# An antibody Fv against the basic face of a sigma factor

The surface that the binder covers is mostly helical and rich in arginine, with some hydrophobic side chains and a loop bearing aspartates. It belongs to a sigma factor from Streptosporangiaceae, possibly a single domain of that protein. All structures and binding changes described here come from computation, not observation.

Target sequence: MSGVEHDFGAFVAARATSLLRVAYLACGDETEAEDLLQTALERTYRKWDRVDHDNPEPYVRRVIVNAAISRARRRAVLSIVPMHSPPERPARGGGPG

Starting Fv: VH: EVKLEESGGGLVQPGGSMKLSCVASGFTFGLVEMNWVRQSPEKGLEWVAEIYFRSSKYVTYYAESVKGRFTISSDKSKRSVYLQMNNLRAEDTGIYFCSLYEDVNHYWGQGTLVTVSS VL: QAVVTQESALTTSPGETVTLTCRSSTGAIDGRHDANWVQEKPDHLFTGLIGGTDDRNPGVPARFSGSLIGDKAALTITGAQTDDEAIYFCALEYKKTWVFGGGTKLTVL

A model of the two together, with the target as the first chain:
Amino acid sequence: MSGVEHDFGAFVAARATSLLRVAYLACGDETEAEDLLQTALERTYRKWDRVDHDNPEPYVRRVIVNAAISRARRRAVLSIVPMHSPPERPARGGGPG
Amino acid sequence: EVKLEESGGGLVQPGGSMKLSCVASGFTFGLVEMNWVRQSPEKGLEWVAEIYFRSSKYVTYYAESVKGRFTISSDKSKRSVYLQMNNLRAEDTGIYFCSLYEDVNHYWGQGTLVTVSS
Amino acid sequence: QAVVTQESALTTSPGETVTLTCRSSTGAIDGRHDANWVQEKPDHLFTGLIGGTDDRNPGVPARFSGSLIGDKAALTITGAQTDDEAIYFCALEYKKTWVFGGGTKLTVL
Repeated sequence: MSGVEHDFGAFVAARATSLLRVAYLACGDETEAEDLLQTALERTYRKWDRVDHDNPEPYVRRVIVNAAISRARRRAVLSIVPMHSPPERPARGGGPG
Repeated sequence: EVKLEESGGGLVQPGGSMKLSCVASGFTFGLVEMNWVRQSPEKGLEWVAEIYFRSSKYVTYYAESVKGRFTISSDKSKRSVYLQMNNLRAEDTGIYFCSLYEDVNHYWGQGTLVTVSS
Repeated sequence: QAVVTQESALTTSPGETVTLTCRSSTGAIDGRHDANWVQEKPDHLFTGLIGGTDDRNPGVPARFSGSLIGDKAALTITGAQTDDEAIYFCALEYKKTWVFGGGTKLTVL
């Protein structure tokens, strides 16, 4: 195992609980928070060689927030009937983008 | 809001040198990757160099076409990125953009023109 | 040396859905080579649209979406507007370097 992969695994093991709480605060749902954290960790892993390994947590938190915003926008779009015509299905107002 | 402003372009003769600067704001230093990208009619968009700050050190990468001639650097305290260009060639002519990645988000400056001509 | 290939030009009409594609000479595009989409308007005004293959940059309208279709990356504009007339570049990362496609000129008539 390369030192890069080892450092990432150790970071995740040490910080998973606190990062899960950040994910929960970002999306408000326990099940979605686990998926959100997984997404953020995968994105962070792909860029791990570009992350500050002495202090990676701020990077991961930013990814969590960005991913939460992206999911909220997708959820809001799927809830809104296409606006090119009169609403045909239940629609919600815009969500967090 | 992320803002990028390039400067330092102009006319230079082949074999000459020039230093480009980019002042960047609206982001957290150490969470971003900063780049120079150039555009020319002949080659379109061409990535030139990347710099980021990791574990108290700067890490750099270069396109093969500029290795040994160009040096990217950064000054955290001035929120600036530089591109030192030496032994310039006609093919280095183009508009040079500073760009910045934060996670999946990509930001661009307005560009500065470099003309390498006799 | 990796080559990124895009359609050179596409034409659409206001309200139509149009899809631009991005192909890598080195094989299928996947998550390891996060696809990025950038819009160029006159005069050399570049705006990041999509990063990580499918994540819209802040402020980018919802009609822009990114995806993987087969072995290619794709940018879809759902309900194209006349203001979407621009050149669209795909960028991919290879071995710590970046490669841009030649750009697709989108005309909206």

Numbering is sequential along each chain. Binder residues carry the prefix VH or VL, and unprefixed residues are the target's. Each variant is built on and compared with the reference, the best design up to that point.

## CDR-H2 and CDR-H3

Variant 1 has tyrosine in place of VH Ser55 and glutamate in place of both VH Asp103 and VH Val104, and the predicted effect on binding is unfavorable. In the reference, VH Asp103 forms a salt bridge with Arg43 and hydrogen bonds with Lys47 and Asn66, while VH Val104 rests against Arg43. The variant cannot be placed reliably, so no single replacement can be blamed.

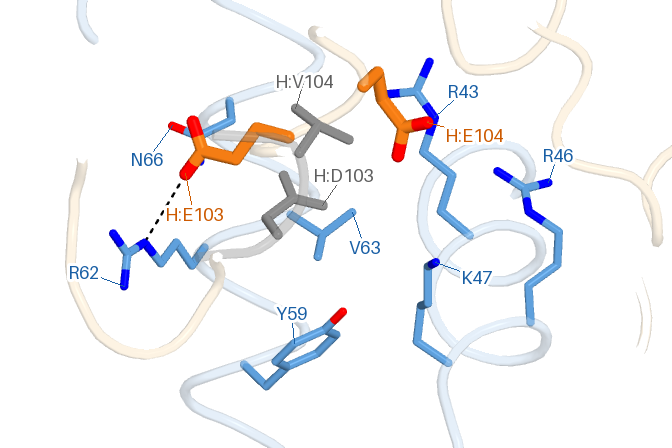
Glutamates in place of VH Asp103 and VH Val104 near Arg43, Lys47 and Asn66, with old side chains gray, new ones orange and target residues blue. Each close-up shows one of several predicted models, with close polar atoms joined by dashes; the text follows the consensus of the predictions, so the two can differ.

In variant 2, introducing lysine in place of VH Arg54 and isoleucine in place of VH Val104 increases predicted affinity. The arginine only grazes Val51 and Asp52, whereas the lysine lies along Val51, Asp52 and His53 and hydrogen-bonds to the Asp49 backbone. The isoleucine keeps the Arg43 contact. A closer fit to the loop may explain the gain, though neither replacement is tested alone. Both enter the reference.

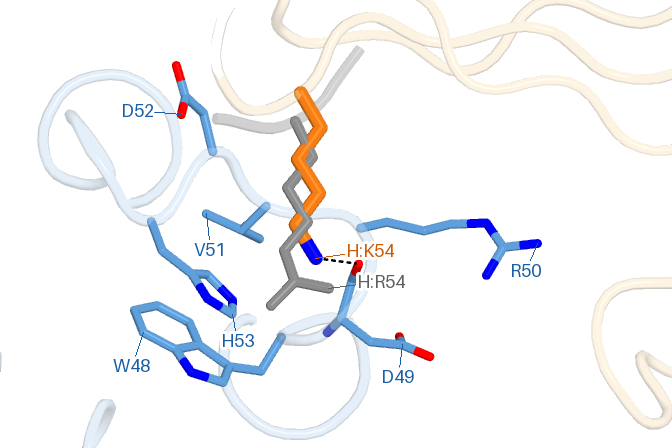
Lysine in place of VH Arg54, beside Asp49, Val51, Asp52 and His53.

With arginine in place of VH Ser55, variant 3 has compromised predicted affinity. The serine sits at the fringe of Asp52 and Asp54. The arginine leans on His53 without pairing with either aspartate, so it may add bulk and charge for little return.

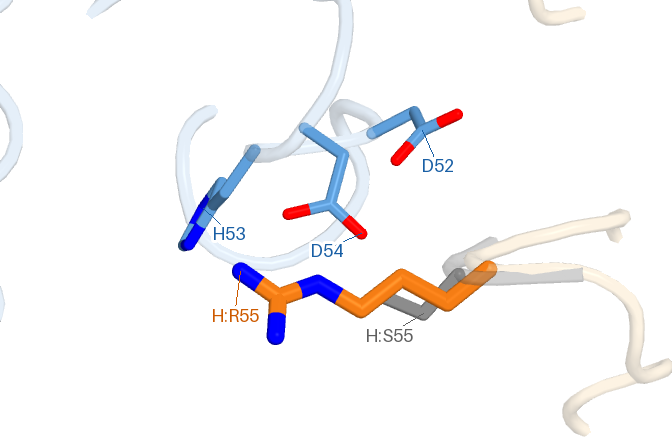
Arginine in place of VH Ser55, near Asp52, His53 and Asp54.

## The margins at Arg46, Asp52 and Asn66

Variant 4 sets tryptophan in place of VH Asn105 and methionine in place of VL Gly31, and the predicted advantage lies heavily with the reference. The original residues only brush Asn66 and Arg46, respectively. Both replacements add bulk, but without a dependable pose the cause remains open.

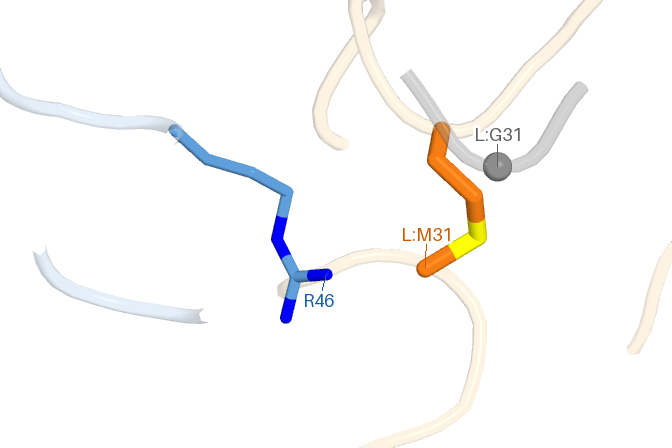
Methionine in place of VL Gly31 near Arg46, with the variant laid onto the reference pose.

Variant 5, with leucine in place of VH Met34 and lysine in place of VL Gly31, is predicted to bind better. VH position 34 makes no lasting target contact with either residue, and the lysine, like the glycine, hardly reaches Arg46. Elsewhere, VH Glu102 gains a hydrogen bond to Asn66. The local contacts do not explain the result. This variant becomes the reference.

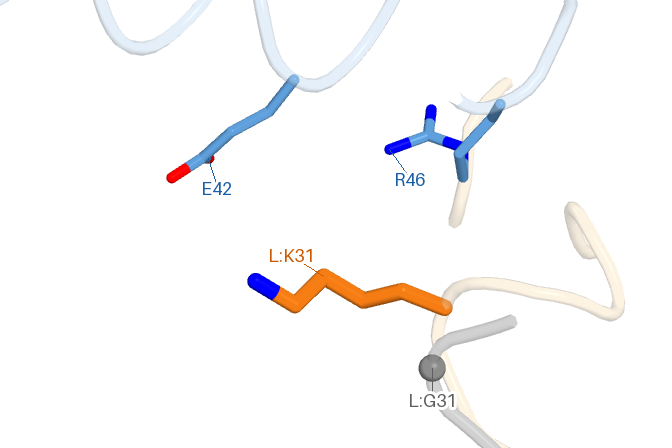
Lysine in place of VL Gly31, near Glu42 and Arg46.

With asparagine in place of VH Ser55 and tyrosine in place of VH Asn105, variant 6 is predicted to form a much looser complex. In the current reference the serine hydrogen-bonds to Asp52, and a larger residue might disturb that fit. No trustworthy pose emerges to check this.

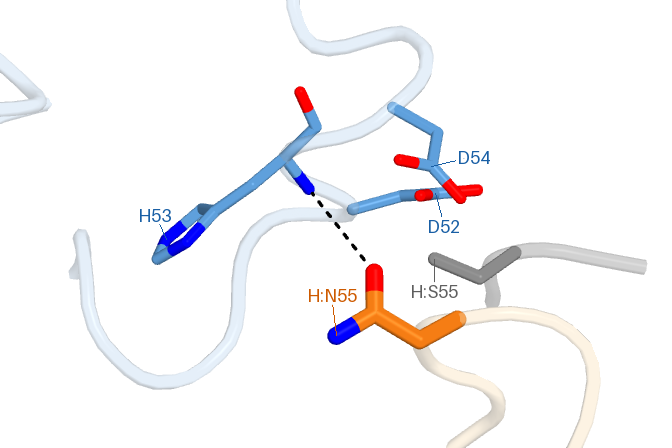
Asparagine in place of VH Ser55, near Asp52, His53 and Asp54.

Variant 7 combines tyrosine in place of VH Leu31, glutamine in place of VH Glu50 and tyrosine in place of VH Lys54, with a strongly unfavorable predicted effect. The pose shifts, and VH Tyr31 keeps the Tyr59 contact but trades Pro58 for Asp52. Neutral glutamine cannot retain the salt bridge to Arg50. VH Tyr54 still covers the loop, but the hydrogen bond to Asp49 disappears, as does that from VH Ser55 to Asp52. Any of these losses could contribute.

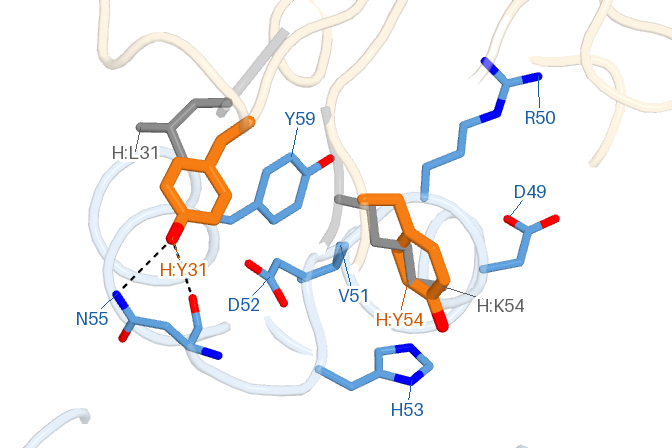
Tyrosines in place of VH Lys54 and VH Leu31, near Val51, Asp52, His53 and Tyr59.

In variant 8, introducing only tyrosine in place of VH Asn105 decreases predicted affinity. The ring makes fuller contact with Asn66, but VH Glu102 loses its hydrogen bond to that residue and VL Lys96 leaves Asp49. New contacts with Arg50 and Lys47 apparently do not compensate in this setting.

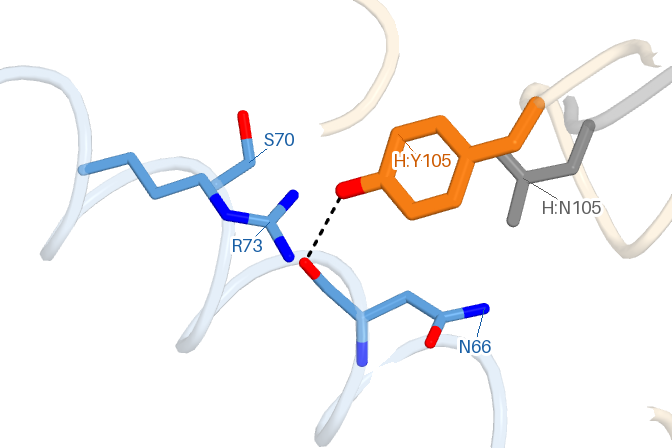
Tyrosine in place of VH Asn105, near Asn66, Ser70 and Arg73.

Variant 9 carries glutamate in place of VL Lys31 and tyrosine in place of VL Arg32, and its predicted affinity is severely compromised. Both original residues lie at the edge of Arg46, where removing positive charge would seem helpful. The pose is too uncertain to explain the loss.

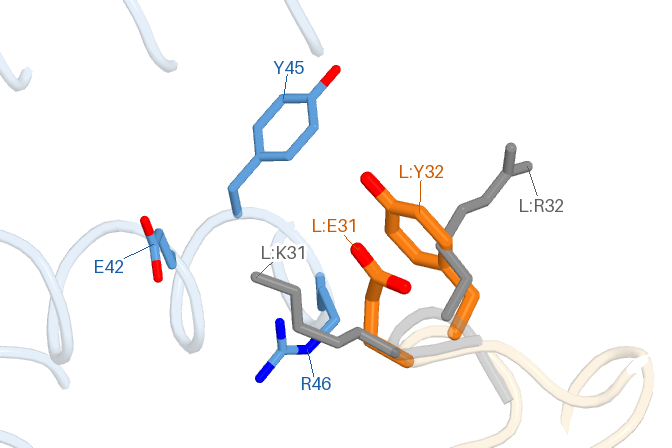
Glutamate in place of VL Lys31 and tyrosine in place of VL Arg32, near Glu42, Tyr45 and Arg46.

## Around Arg43, Arg50 and Arg62

Variant 10 has phenylalanine in place of VH Tyr52, and the predicted advantage goes to the reference. Either ring rests on Arg50, as aromatic faces often do on arginine. Without the hydroxyl, however, the pose shifts and the hydrogen bond from VH Glu102 to Asn66 is lost.

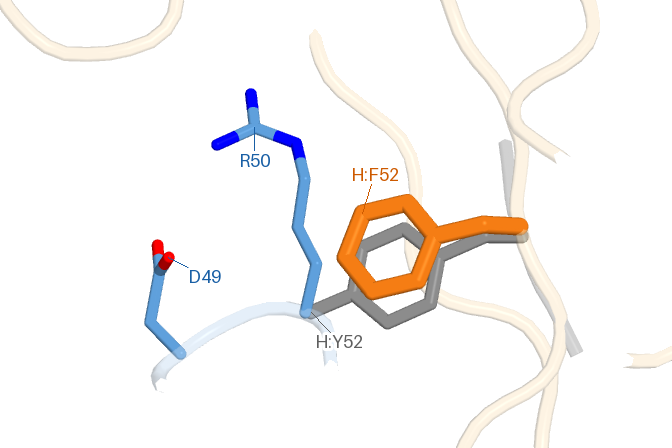
Phenylalanine in place of VH Tyr52, beside Asp49 and Arg50.

Variant 11, with phenylalanine in place of VH Tyr52, valine in place of VH Ile104 and glutamate in place of VL Asp55, is predicted to bind better. The pose again shifts and loses the same Asn66 bond, while the Arg50 and Arg43 packing persists. The longer glutamate keeps the Arg43 salt bridge and also hydrogen-bonds to Ser70, and VL Arg56 gains a backbone hydrogen bond with Arg73. Since phenylalanine alone is unfavorable, the gain probably depends on the glutamate, the restored valine or both. All three are carried forward.

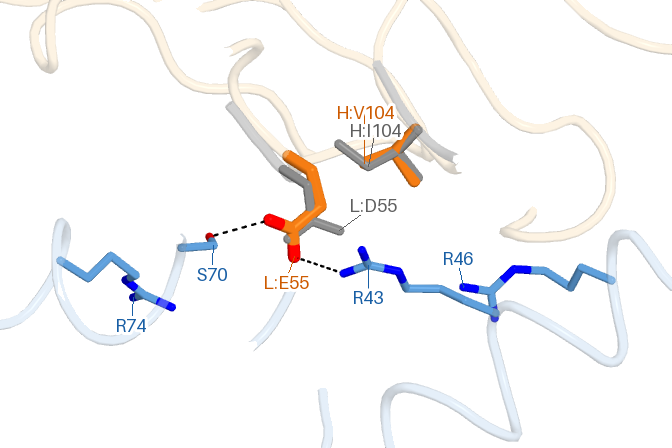
Glutamate in place of VL Asp55 and valine in place of VH Ile104, near Arg43, Ser70 and Arg74.

With aspartate in place of both VH Glu33 and VH Asn105, variant 12 likely forms a far looser complex. VH Glu33 bridges Lys47 and Arg50. In a different pose, the shorter aspartate pairs with Arg50 and Arg62, and VH Asp105 hydrogen-bonds to Ser70. Reach may therefore matter as well as charge.

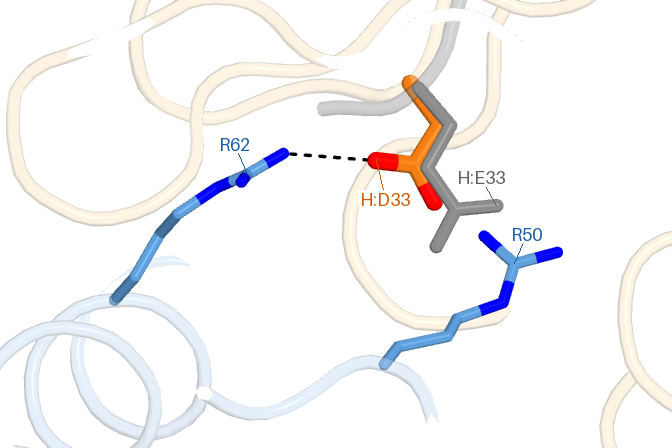
Aspartate in place of VH Glu33 near Arg50 and Arg62, with the reference binder laid onto the new pose.

Variant 13 has phenylalanine in place of VH Leu31, and the predicted effect is strongly unfavorable. The ring keeps the leucine's contacts with Pro58 and Tyr59 and adds Arg62. The binder shifts, however, separating VH Glu33 from Arg50 and breaking the bond from VH Lys54 to Asp49. Together with variant 7, this suggests that an aromatic ring here displaces the neighboring polar contacts.

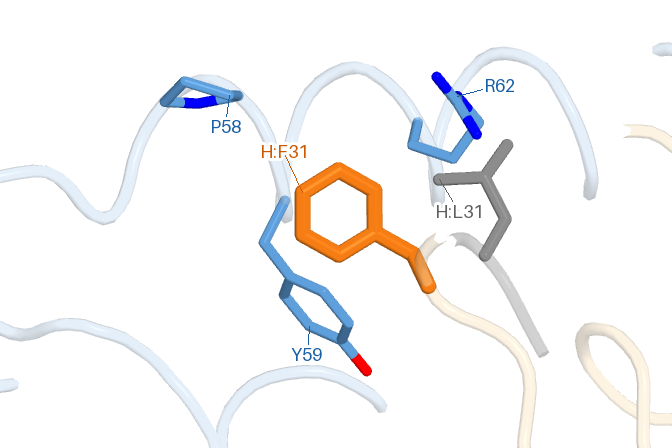
Phenylalanine in place of VH Leu31 near Pro58, Tyr59 and Arg62, with the reference binder laid onto the new pose.

## Arg46 and the helix bearing Asn66

In variant 14, introducing methionine in place of VL Arg32 increases predicted affinity. The arginine scarcely meets Arg46, whereas methionine lies against it, plausibly adding nonpolar contact while relieving repulsion. VH Tyr61 and VL Lys95 also engage Arg50, and VL Glu93 pairs with Lys47, although contacts with Arg73 and Asp49 lapse. The methionine enters the reference.

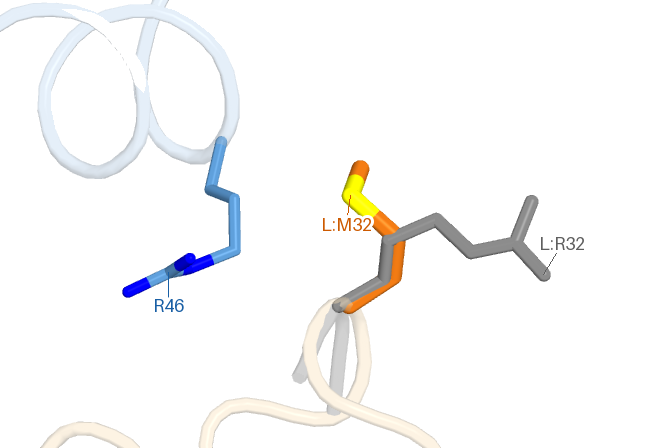
Methionine in place of VL Arg32, beside Arg46.

With tyrosine in place of VH Asp103, variant 15 has greatly compromised predicted affinity. The aspartate pairs with Arg43, touches Val63 and hydrogen-bonds to Asn66. Tyrosine rests on Asn66 and Ala67 and holds Arg43 only through a backbone hydrogen bond. The pose shifts, and packing on Pro58, Arg50 and Lys47 is lost elsewhere. This site appears to suit a compact acid.

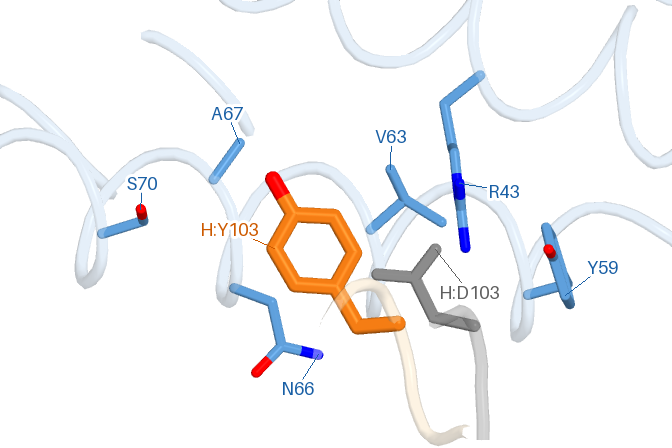
Tyrosine in place of VH Asp103, near Arg43, Val63, Asn66 and Ala67.

Variant 16, with tyrosine in place of VH Asn105 and serine in place of VL Glu93, roughly ties with the reference in predicted binding. The tyrosine again rests on Asn66, while the serine forfeits salt bridges to Lys47 and Arg50. New hydrogen bonds from VH Thr28 to Arg62 and from VH Asp103 to Lys47 may offset that loss. Neither replacement is kept.

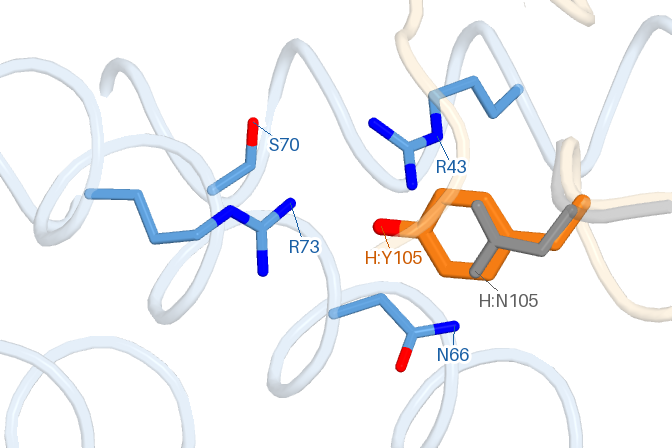
Tyrosine in place of VH Asn105, near Arg43, Asn66, Ser70 and Arg73.

## The interface as a whole

The best design is variant 14, which is predicted to bind far better than the starting Fv, with moderate confidence in its modelled interface. It differs from the start by VH Leu34, VH Phe52, VH Lys54, VL Lys31, VL Met32 and VL Glu55.

Final Fv: VH: EVKLEESGGGLVQPGGSMKLSCVASGFTFGLVELNWVRQSPEKGLEWVAEIFFKSSKYVTYYAESVKGRFTISSDKSKRSVYLQMNNLRAEDTGIYFCSLYEDVNHYWGQGTLVTVSS VL: QAVVTQESALTTSPGETVTLTCRSSTGAIDKMHDANWVQEKPDHLFTGLIGGTDERNPGVPARFSGSLIGDKAALTITGAQTDDEAIYFCALEYKKTWVFGGGTKLTVL

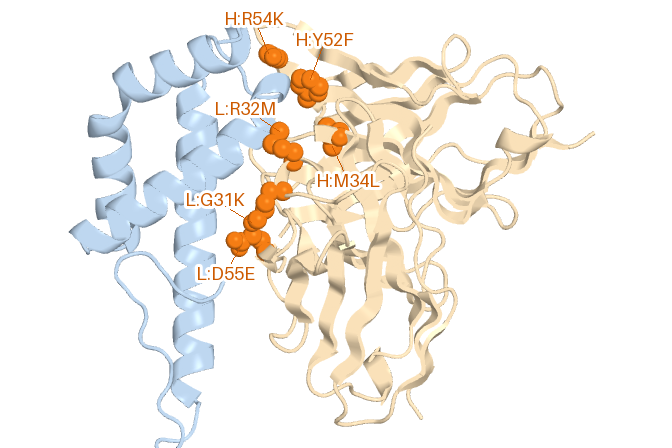
The final complex, with the target pale blue, the binder pale orange and side chains that differ from the start shown as orange spheres.

The predictions favor acids placed to reach the target's basic residues: VH Glu33 at Lys47 and Arg50, VH Glu50 at Arg50, VH Glu102 at Arg62, VH Asp103 at Arg43, and VL Glu55 at Arg43 and Arg74. VL Glu93 also forms salt bridges but appears dispensable in at least one combination.

Around these charges, the favored packing comes from VH Leu31 on Pro58 and Tyr59, an aromatic ring at VH position 52 on Arg50, VH Val104 on Arg43 and VL Met32 on Arg46. The loop around Asp52 is best matched by VH Lys54 and the small VH Ser55.

The predictions disfavor aromatic residues at VH positions 31 and 103 and larger residues at VH position 55, and no variant with a ring at VH position 105 improves on its reference. Extra acids or extra contacts are no guarantee of a predicted gain, particularly when they come at the expense of existing salt bridges.